Biochemist: The target is a thioesterase domain-containing protein from Planctomycetota.

Target sequence: MAFRRDPKTPAMTTDLPQHVFRLRVRYDECDPMGLVHHSNYLRYFEIGRTEFLRSSGGRYREVEEAGLYVVVVHIDCRYRASARYDDEIDIVTRIAKITAAKIIHEYEIRRGDEVLVQATVTLAVIDKTGRLQRVPEALLT

Starting minibinder: GPEDMYIVEVRVVVVDNKDLSKKQSLVFIFAVDKNIPGAVKKRIAKFFKLALAEGMKIAKKYPDPTITIDPIIS

Predicted complex (target, then binder):
């Protein structure tokens, strides 16, 4: 039986659009052992994509004011090592693909040159009733 | 009413990249009220966060885990 999910191919050497946001891991983001609670990696990804859009002059709030909501519909996340309290981490966000219906981001969480987490996240846009919508121009850079 | 509910199934698969014969999968089933669209976004986000947390509990058993979370639509 074939593997259900293909392993992620190493990142290409091409210059894909990307953004780096640096933050320091805070105490309340960690378990008692000083390791980042697993759910905070989704929050780090959200921070990364929010700041990436902001750096291009866009705002997710404006999309929401238009009645459109960006939601995660697929995650593929490889955990190599944990971030720790007081680490400085880089949240690297790359736009891997944008179609009429979906936005695909690649994320890395780095501590210096060490890659801690790698992820591919697919985002979709829904309206107030939960119906899928086209990706609005505000999200097309 | 229950006819206003959208059923979302989310599959979580955890595999060990160092031994591809090791994997586990879970399916989570959630009801979402179609008539509360602000709640739809929040509820979907909550389901993926829960699914990730459960996937990570499994992943701690593996030296090189990948967690895949995928909705089962239809």
């Amino acid at each position: 039986m074939a593997f259900r999910r293909d392993p992620k191919t190493p990142a290409m050497t091409t210059d894909l659009p990307q953004h780096v946001f640096r933050l320091r891991v805070r105490y309340d983001e960690c378990d008692p052992m000083g390791l980042v609670h697993h759910s905070n990696y989704l929050r780090y990804f959200e921070i990364g994509r929010t700041e990436f859009l902001r750096s291009s002059g866009g705002r997710y709030r404006e999309v929401e004011e238009a009645g459109l909501y960006v939601v995660v519909v697929h995650i593929d996340c490889r955990y190599r090592a944990s971030a720790r309290y007081d680490d400085e981490i880089d949240i690297v966000t790359r736009i891997a693909k944008i179609t009429a219906a979906k936005i695909i981001h690649e994320y890395e969480i780095r501590r210096g040159d060490e890659v801690l987490v790698q992820a591919t996240v697919t985002l979709a846009v829904i309206d107030k009733t939960g119906r899928l919508q086209r990706v609005p121009e505000a999200l097309l850079t | 009413g229950p006819e206003d509910m959208y059923i979302v199934e989310v599959r979580v698969v955890v595999v060990d990249n160092k031994d591809l014969s090791k994997k586990q999968s879970l399916v989570f089933i959630f009801a979402v009220d179609k008539n509360i669209p602000g709640a739809v976004k929040k509820r979907i986000a909550k389901f993926f966060k829960l699914a990730l947390a459960e996937g990570m509990k499994i992943a701690k058993k593996y030296p090189d885990p990948t967690i895949t979370i995928d909705p089962i639509i239809s």

Structural biologist: The structures and binding outcomes here are all predictions, with no measured affinities behind them.

Biochemist: What does I to M at position 67, in the binder's third strand, do?

Structural biologist: Predicted affinity is lower. Neither version is placed reliably on the target, so contacts cannot explain why.

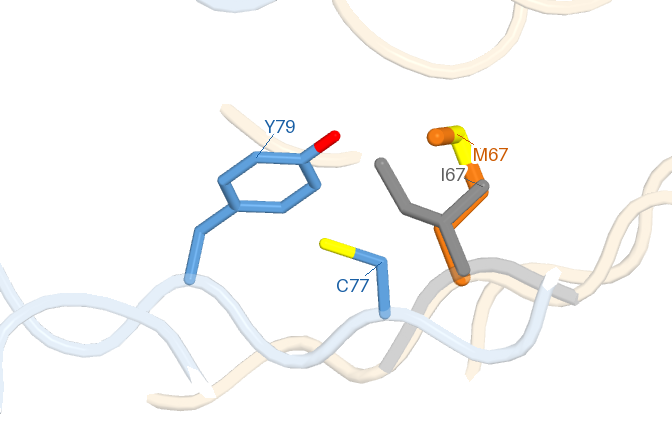
I to M at position 67 near target C77 and Y79, with the old side chain gray, the new one orange and target residues blue. Throughout, dashed lines are the polar contacts of just the one model drawn; a bond that most other predictions lack is treated as absent in the text.

Biochemist: And next door, T to K at position 68?

Structural biologist: That also lowers predicted affinity. The binding arrangement remains uncertain, and the starting design stays as the parent sequence.

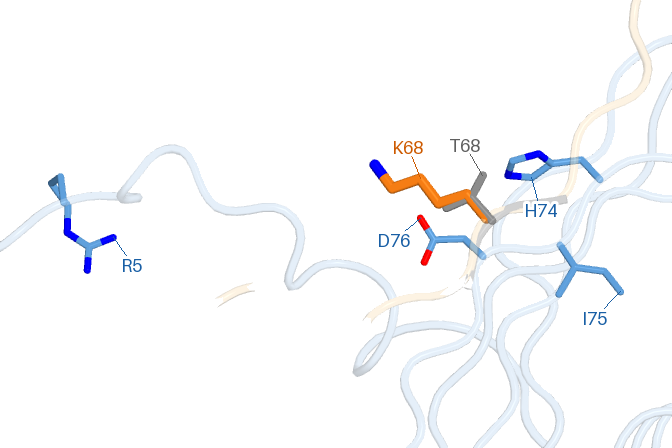
T to K at position 68, with target R5, H74, I75 and D76.

Biochemist: What about P to L at position 71, along the same strand?

Structural biologist: Predicted affinity is much higher, and this becomes the parent sequence. A credible complex appears, with L71 resting against target V73 and hydrogen-bonding to it backbone to backbone. Proline lacks an amide hydrogen, so replacing it plausibly helps the strands pair, while leucine suits the nonpolar valine.

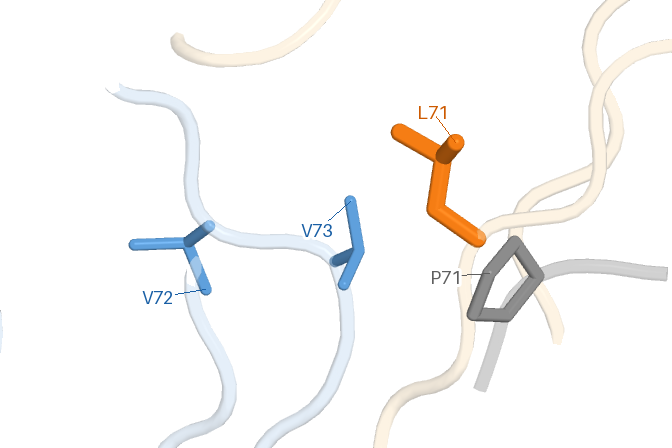
P to L at position 71, with target V72 and V73.

Biochemist: In the first strand, how does Y to L at position 6 fare?

Structural biologist: Predicted affinity is about the same, and Y6 stays. Tyrosine lies against target G130 and hydrogen-bonds to the backbone of R131, whereas leucine only grazes G130. Those contacts seem dispensable in this parent sequence.

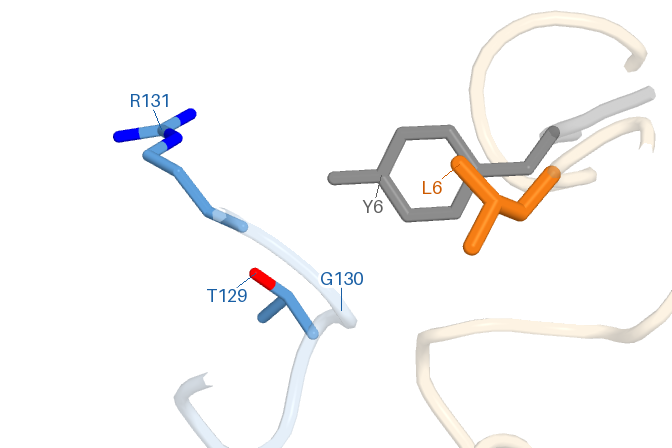
Y to L at position 6, with target T129, G130 and R131.

Biochemist: The next round has P to R at position 65, where the third strand begins.

Structural biologist: Here predicted affinity is lower. P65 shares a backbone hydrogen bond with target Y79, but arginine merely brushes C77, R78 and Y79, and binder T68 stops packing against target D76. Proline's rigidity may help position this end of the strand.

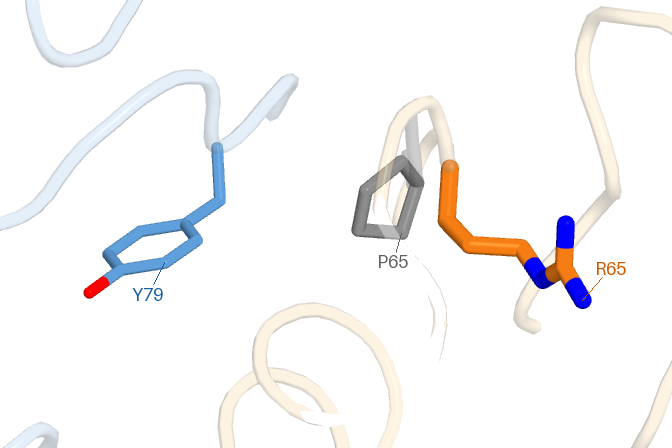
P to R at position 65, with target Y79.

Biochemist: Moving to the binder's helix, what comes of V to L at position 40?

Structural biologist: A large rise in predicted affinity, so L40 is carried forward. Both residues touch target I126 and G130, but the longer leucine may fill that nonpolar spot better and reseat the helix. Binder K41 gains a hydrogen bond to target V70's backbone, binder A53 gains one to target H38, and binder L52 shifts from target Y79 to C77.

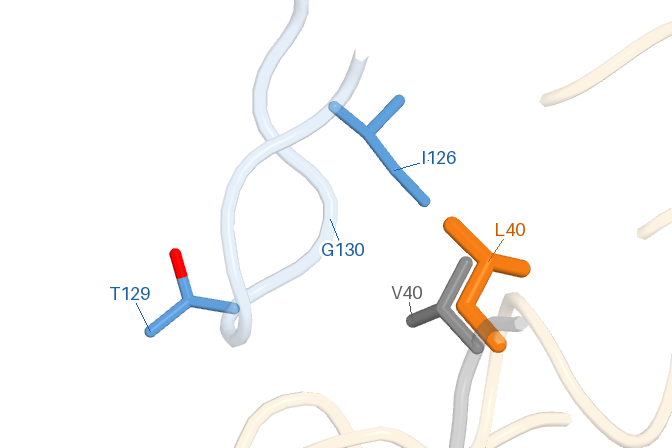
V to L at position 40, with target I126, T129 and G130.

Biochemist: And F to Y at position 48, further along the helix?

Structural biologist: Predicted affinity is far lower. F48 lies across the target strand from V72 to I75. Tyrosine hydrogen-bonds to H74's backbone but no longer packs against V73 or H74, and binder L52 leaves target C77. The extra hydroxyl probably fits poorly in this largely hydrophobic space.

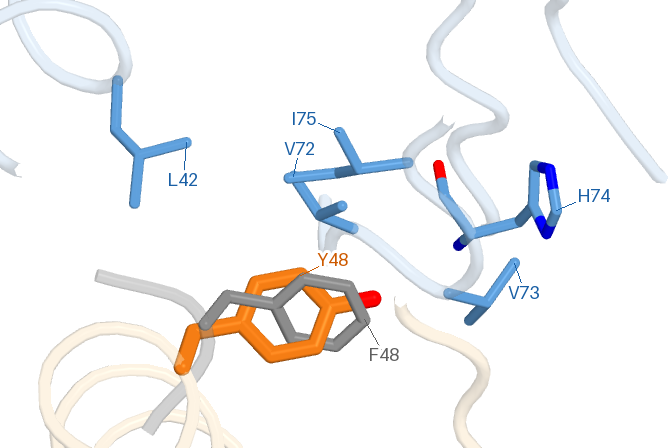
F to Y at position 48, with target L42 and V72 to I75.

Biochemist: What happens with L to E at position 71?

Structural biologist: Predicted affinity drops sharply. Leucine's packing and backbone bond with target V73 give way to a complex that cannot be modelled with confidence. Glutamate has an amide hydrogen too, so the side chain evidently matters, and a charge likely suits this valine-rich stretch badly.

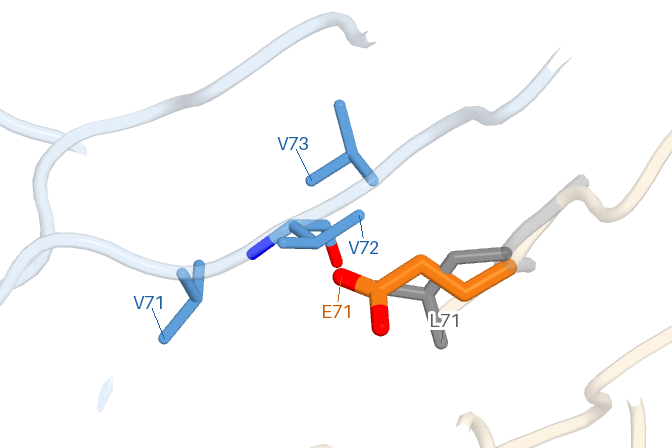
L to E at position 71, with target V71, V72 and V73.

Biochemist: How about I to L at position 67?

Structural biologist: It gives lower predicted affinity. The backbone bond to target C77 survives, but the binder's helix loses contacts, including K49 with target L42 and L52 with target C77. Since methionine also scores lower in the predictions, isoleucine's strand-favoring branched shape may be what helps.

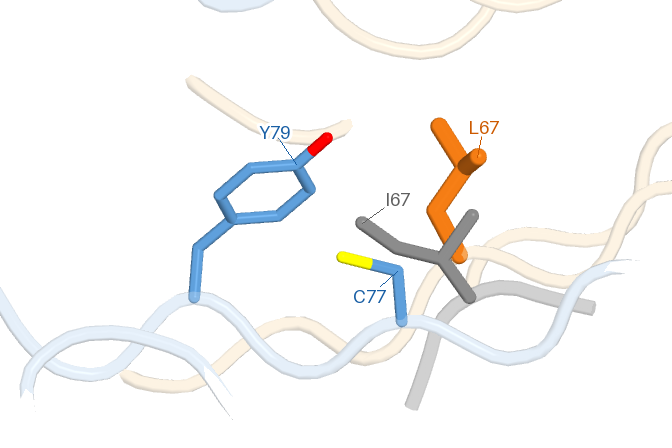
I to L at position 67, with target C77 and Y79.

Biochemist: And T to S at position 68?

Structural biologist: Predicted affinity is essentially unchanged, so T68 remains. Serine keeps the hydrogen bond to target D76 and adds one to target R5, while binder A53 stops packing against target H38 and S39. A small hydroxyl side chain seems sufficient here.

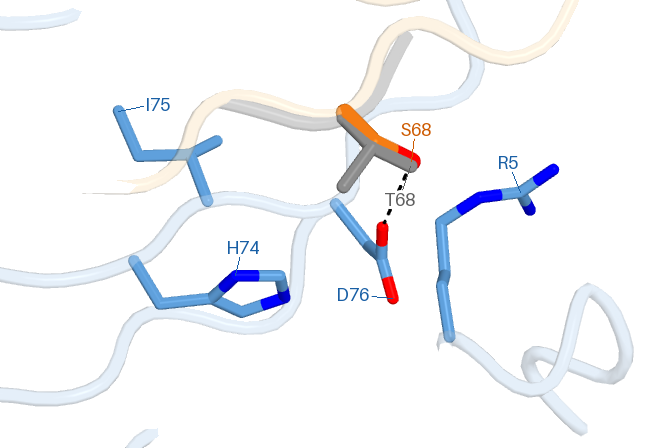
T to S at position 68, with target R5, H74, I75 and D76.

Biochemist: What does Y to R at position 6 bring?

Structural biologist: Lower predicted affinity. In this parent sequence, Y6 hydrogen-bonds to the backbone of target T129 and G130 and packs against G130. Arginine keeps only the bond to G130. Its charge may also be unwelcome near target K128 and R131.

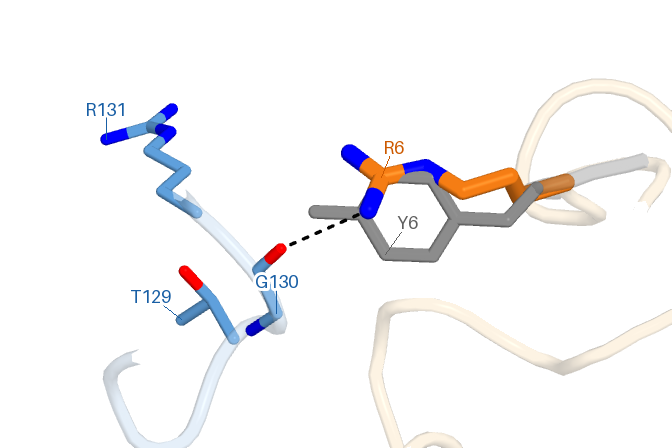
Y to R at position 6, with target T129, G130 and R131.

Biochemist: Late in the helix, what follows from M to Q at position 56?

Structural biologist: Predicted affinity goes down. Methionine nestles among target H38, Y41 and Y79. Glutamine stays with H38 and hydrogen-bonds to it, but loses both tyrosines, suggesting that polar bonds cannot replace nonpolar packing in this aromatic cluster.

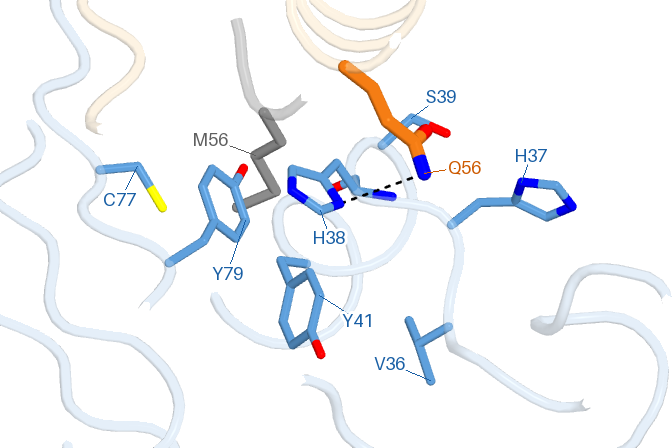
M to Q at position 56, with target residues including H38, Y41 and Y79.

Biochemist: And M to E at position 56?

Structural biologist: Again predicted affinity is lower. Glutamate touches target H37 and H38 and hydrogen-bonds to H38, yet it too abandons Y41 and Y79. Burying a charge among those rings is probably costly.

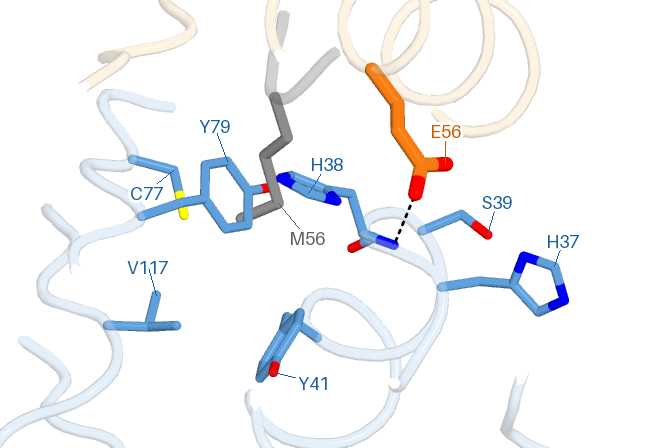
M to E at position 56, with target residues including H37, H38, Y41 and Y79.

Biochemist: What is the effect of L to I at position 71?

Structural biologist: Predicted affinity is much lower. Isoleucine keeps both the backbone bond and the packing with target V73, so its own contacts do not explain the drop. Binder I44 loses target V71 and binder F48 loses target V73, hinting that branching nearer the backbone disturbs the neighboring fit.

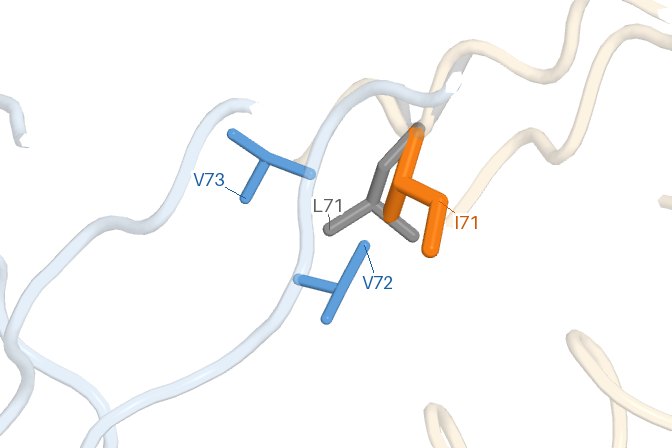
L to I at position 71, with target V72 and V73.

Biochemist: How does Y to H at position 6 turn out?

Structural biologist: Predicted affinity falls. Histidine still packs against target G130 and bonds to T129's backbone, but loses the bond to G130. Binder G38 also loses its backbone bond with target K128. Given leucine's earlier result, this site may prefer a fairly hydrophobic residue more than any particular hydrogen bond.

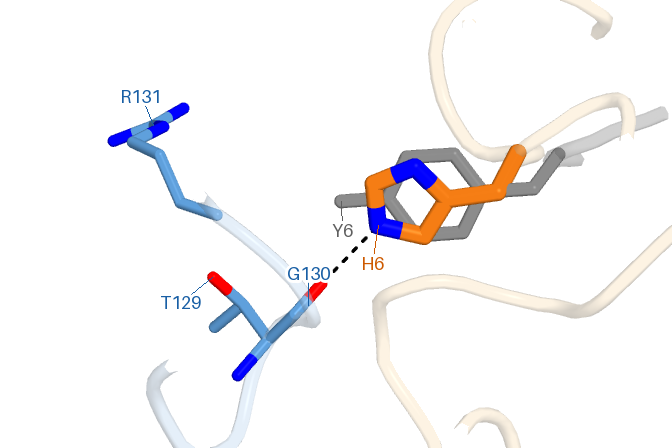
Y to H at position 6, with target T129, G130 and R131.

Biochemist: And A to D at position 45, in the helix?

Structural biologist: Predicted affinity is higher, and D45 joins the parent sequence. Alanine and aspartate both make only glancing contact with target L42, so the interface contacts offer no explanation. Aspartate might stabilize the helix through binder K41 and K49, each a turn away, but that is conjecture.

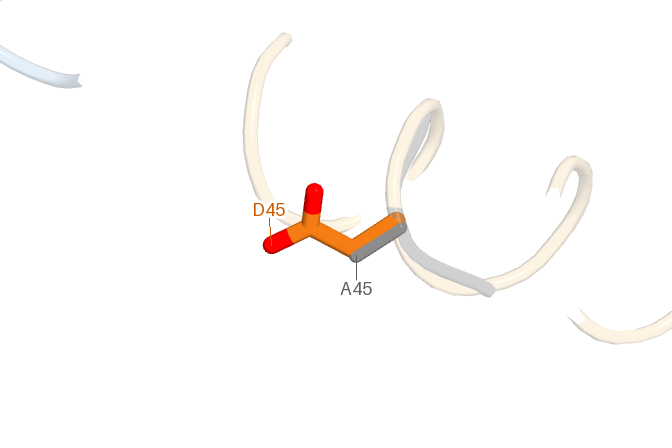
A to D at position 45, with no target residue close enough to be drawn.

Biochemist: What about M to D at position 56?

Structural biologist: This mutation lowers predicted affinity. Aspartate touches and hydrogen-bonds to target H38 but misses Y41 and Y79, and binder L52 and A53 lose packing contacts. As with glutamine and glutamate, losing the aromatic contacts is the likely cost.

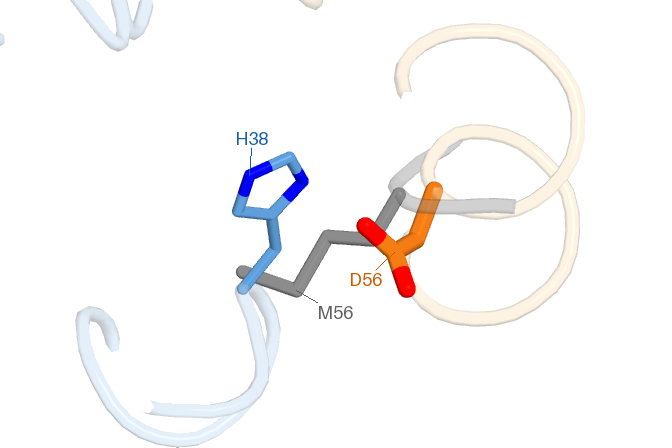
M to D at position 56, with target H38 and the old binder laid onto the new pose.

Biochemist: Which design comes out best overall?

Structural biologist: The one combining P to L at position 71, V to L at position 40 and A to D at position 45. Its predicted affinity is far higher than the starting design's, and its interface is modelled with confidence.

Final sequence: GPEDMYIVEVRVVVVDNKDLSKKQSLVFIFAVDKNIPGALKKRIDKFFKLALAEGMKIAKKYPDPTITIDLIIS

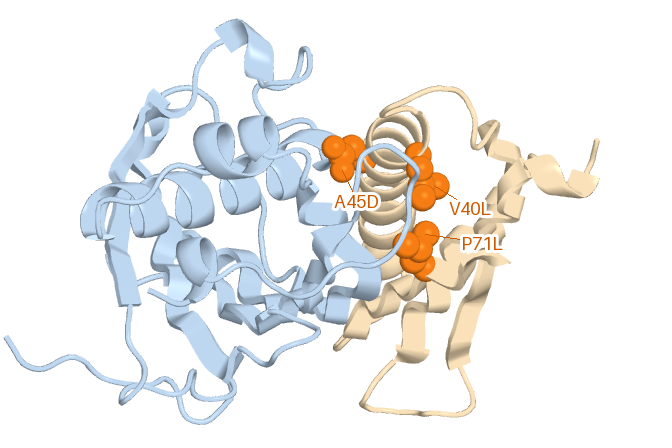
The whole final complex, with the target pale blue, the binder pale orange and side chains that differ from the start as orange spheres.

Biochemist: So what does this target want from a binder?

Structural biologist: The predictions favor a strand and a helix working together. Binder I67, I69 and L71 pair through their backbones with target C77, I75 and V73. Position 71 does best with leucine specifically, 67 with isoleucine and 65 with proline, while 68 takes threonine or serine facing target D76. Binder D64 adds a salt bridge to target R78, though no mutation tests it.

The helix supplies nonpolar packing: L40 against target I126 and G130, F48 across target V72, V73 and I75, L52 against target Y41, L42 and C77, and M56 among target H38, Y41 and Y79. At the margins, the predictions favor aspartate at binder position 45 and tyrosine, or possibly leucine, at 6.

They disfavor proline, glutamate or isoleucine at 71, an added hydroxyl at 48, polar or acidic residues at 56, and arginine or histidine at 6. Above all, they argue against trading well-fitted hydrophobic packing for new hydrogen bonds.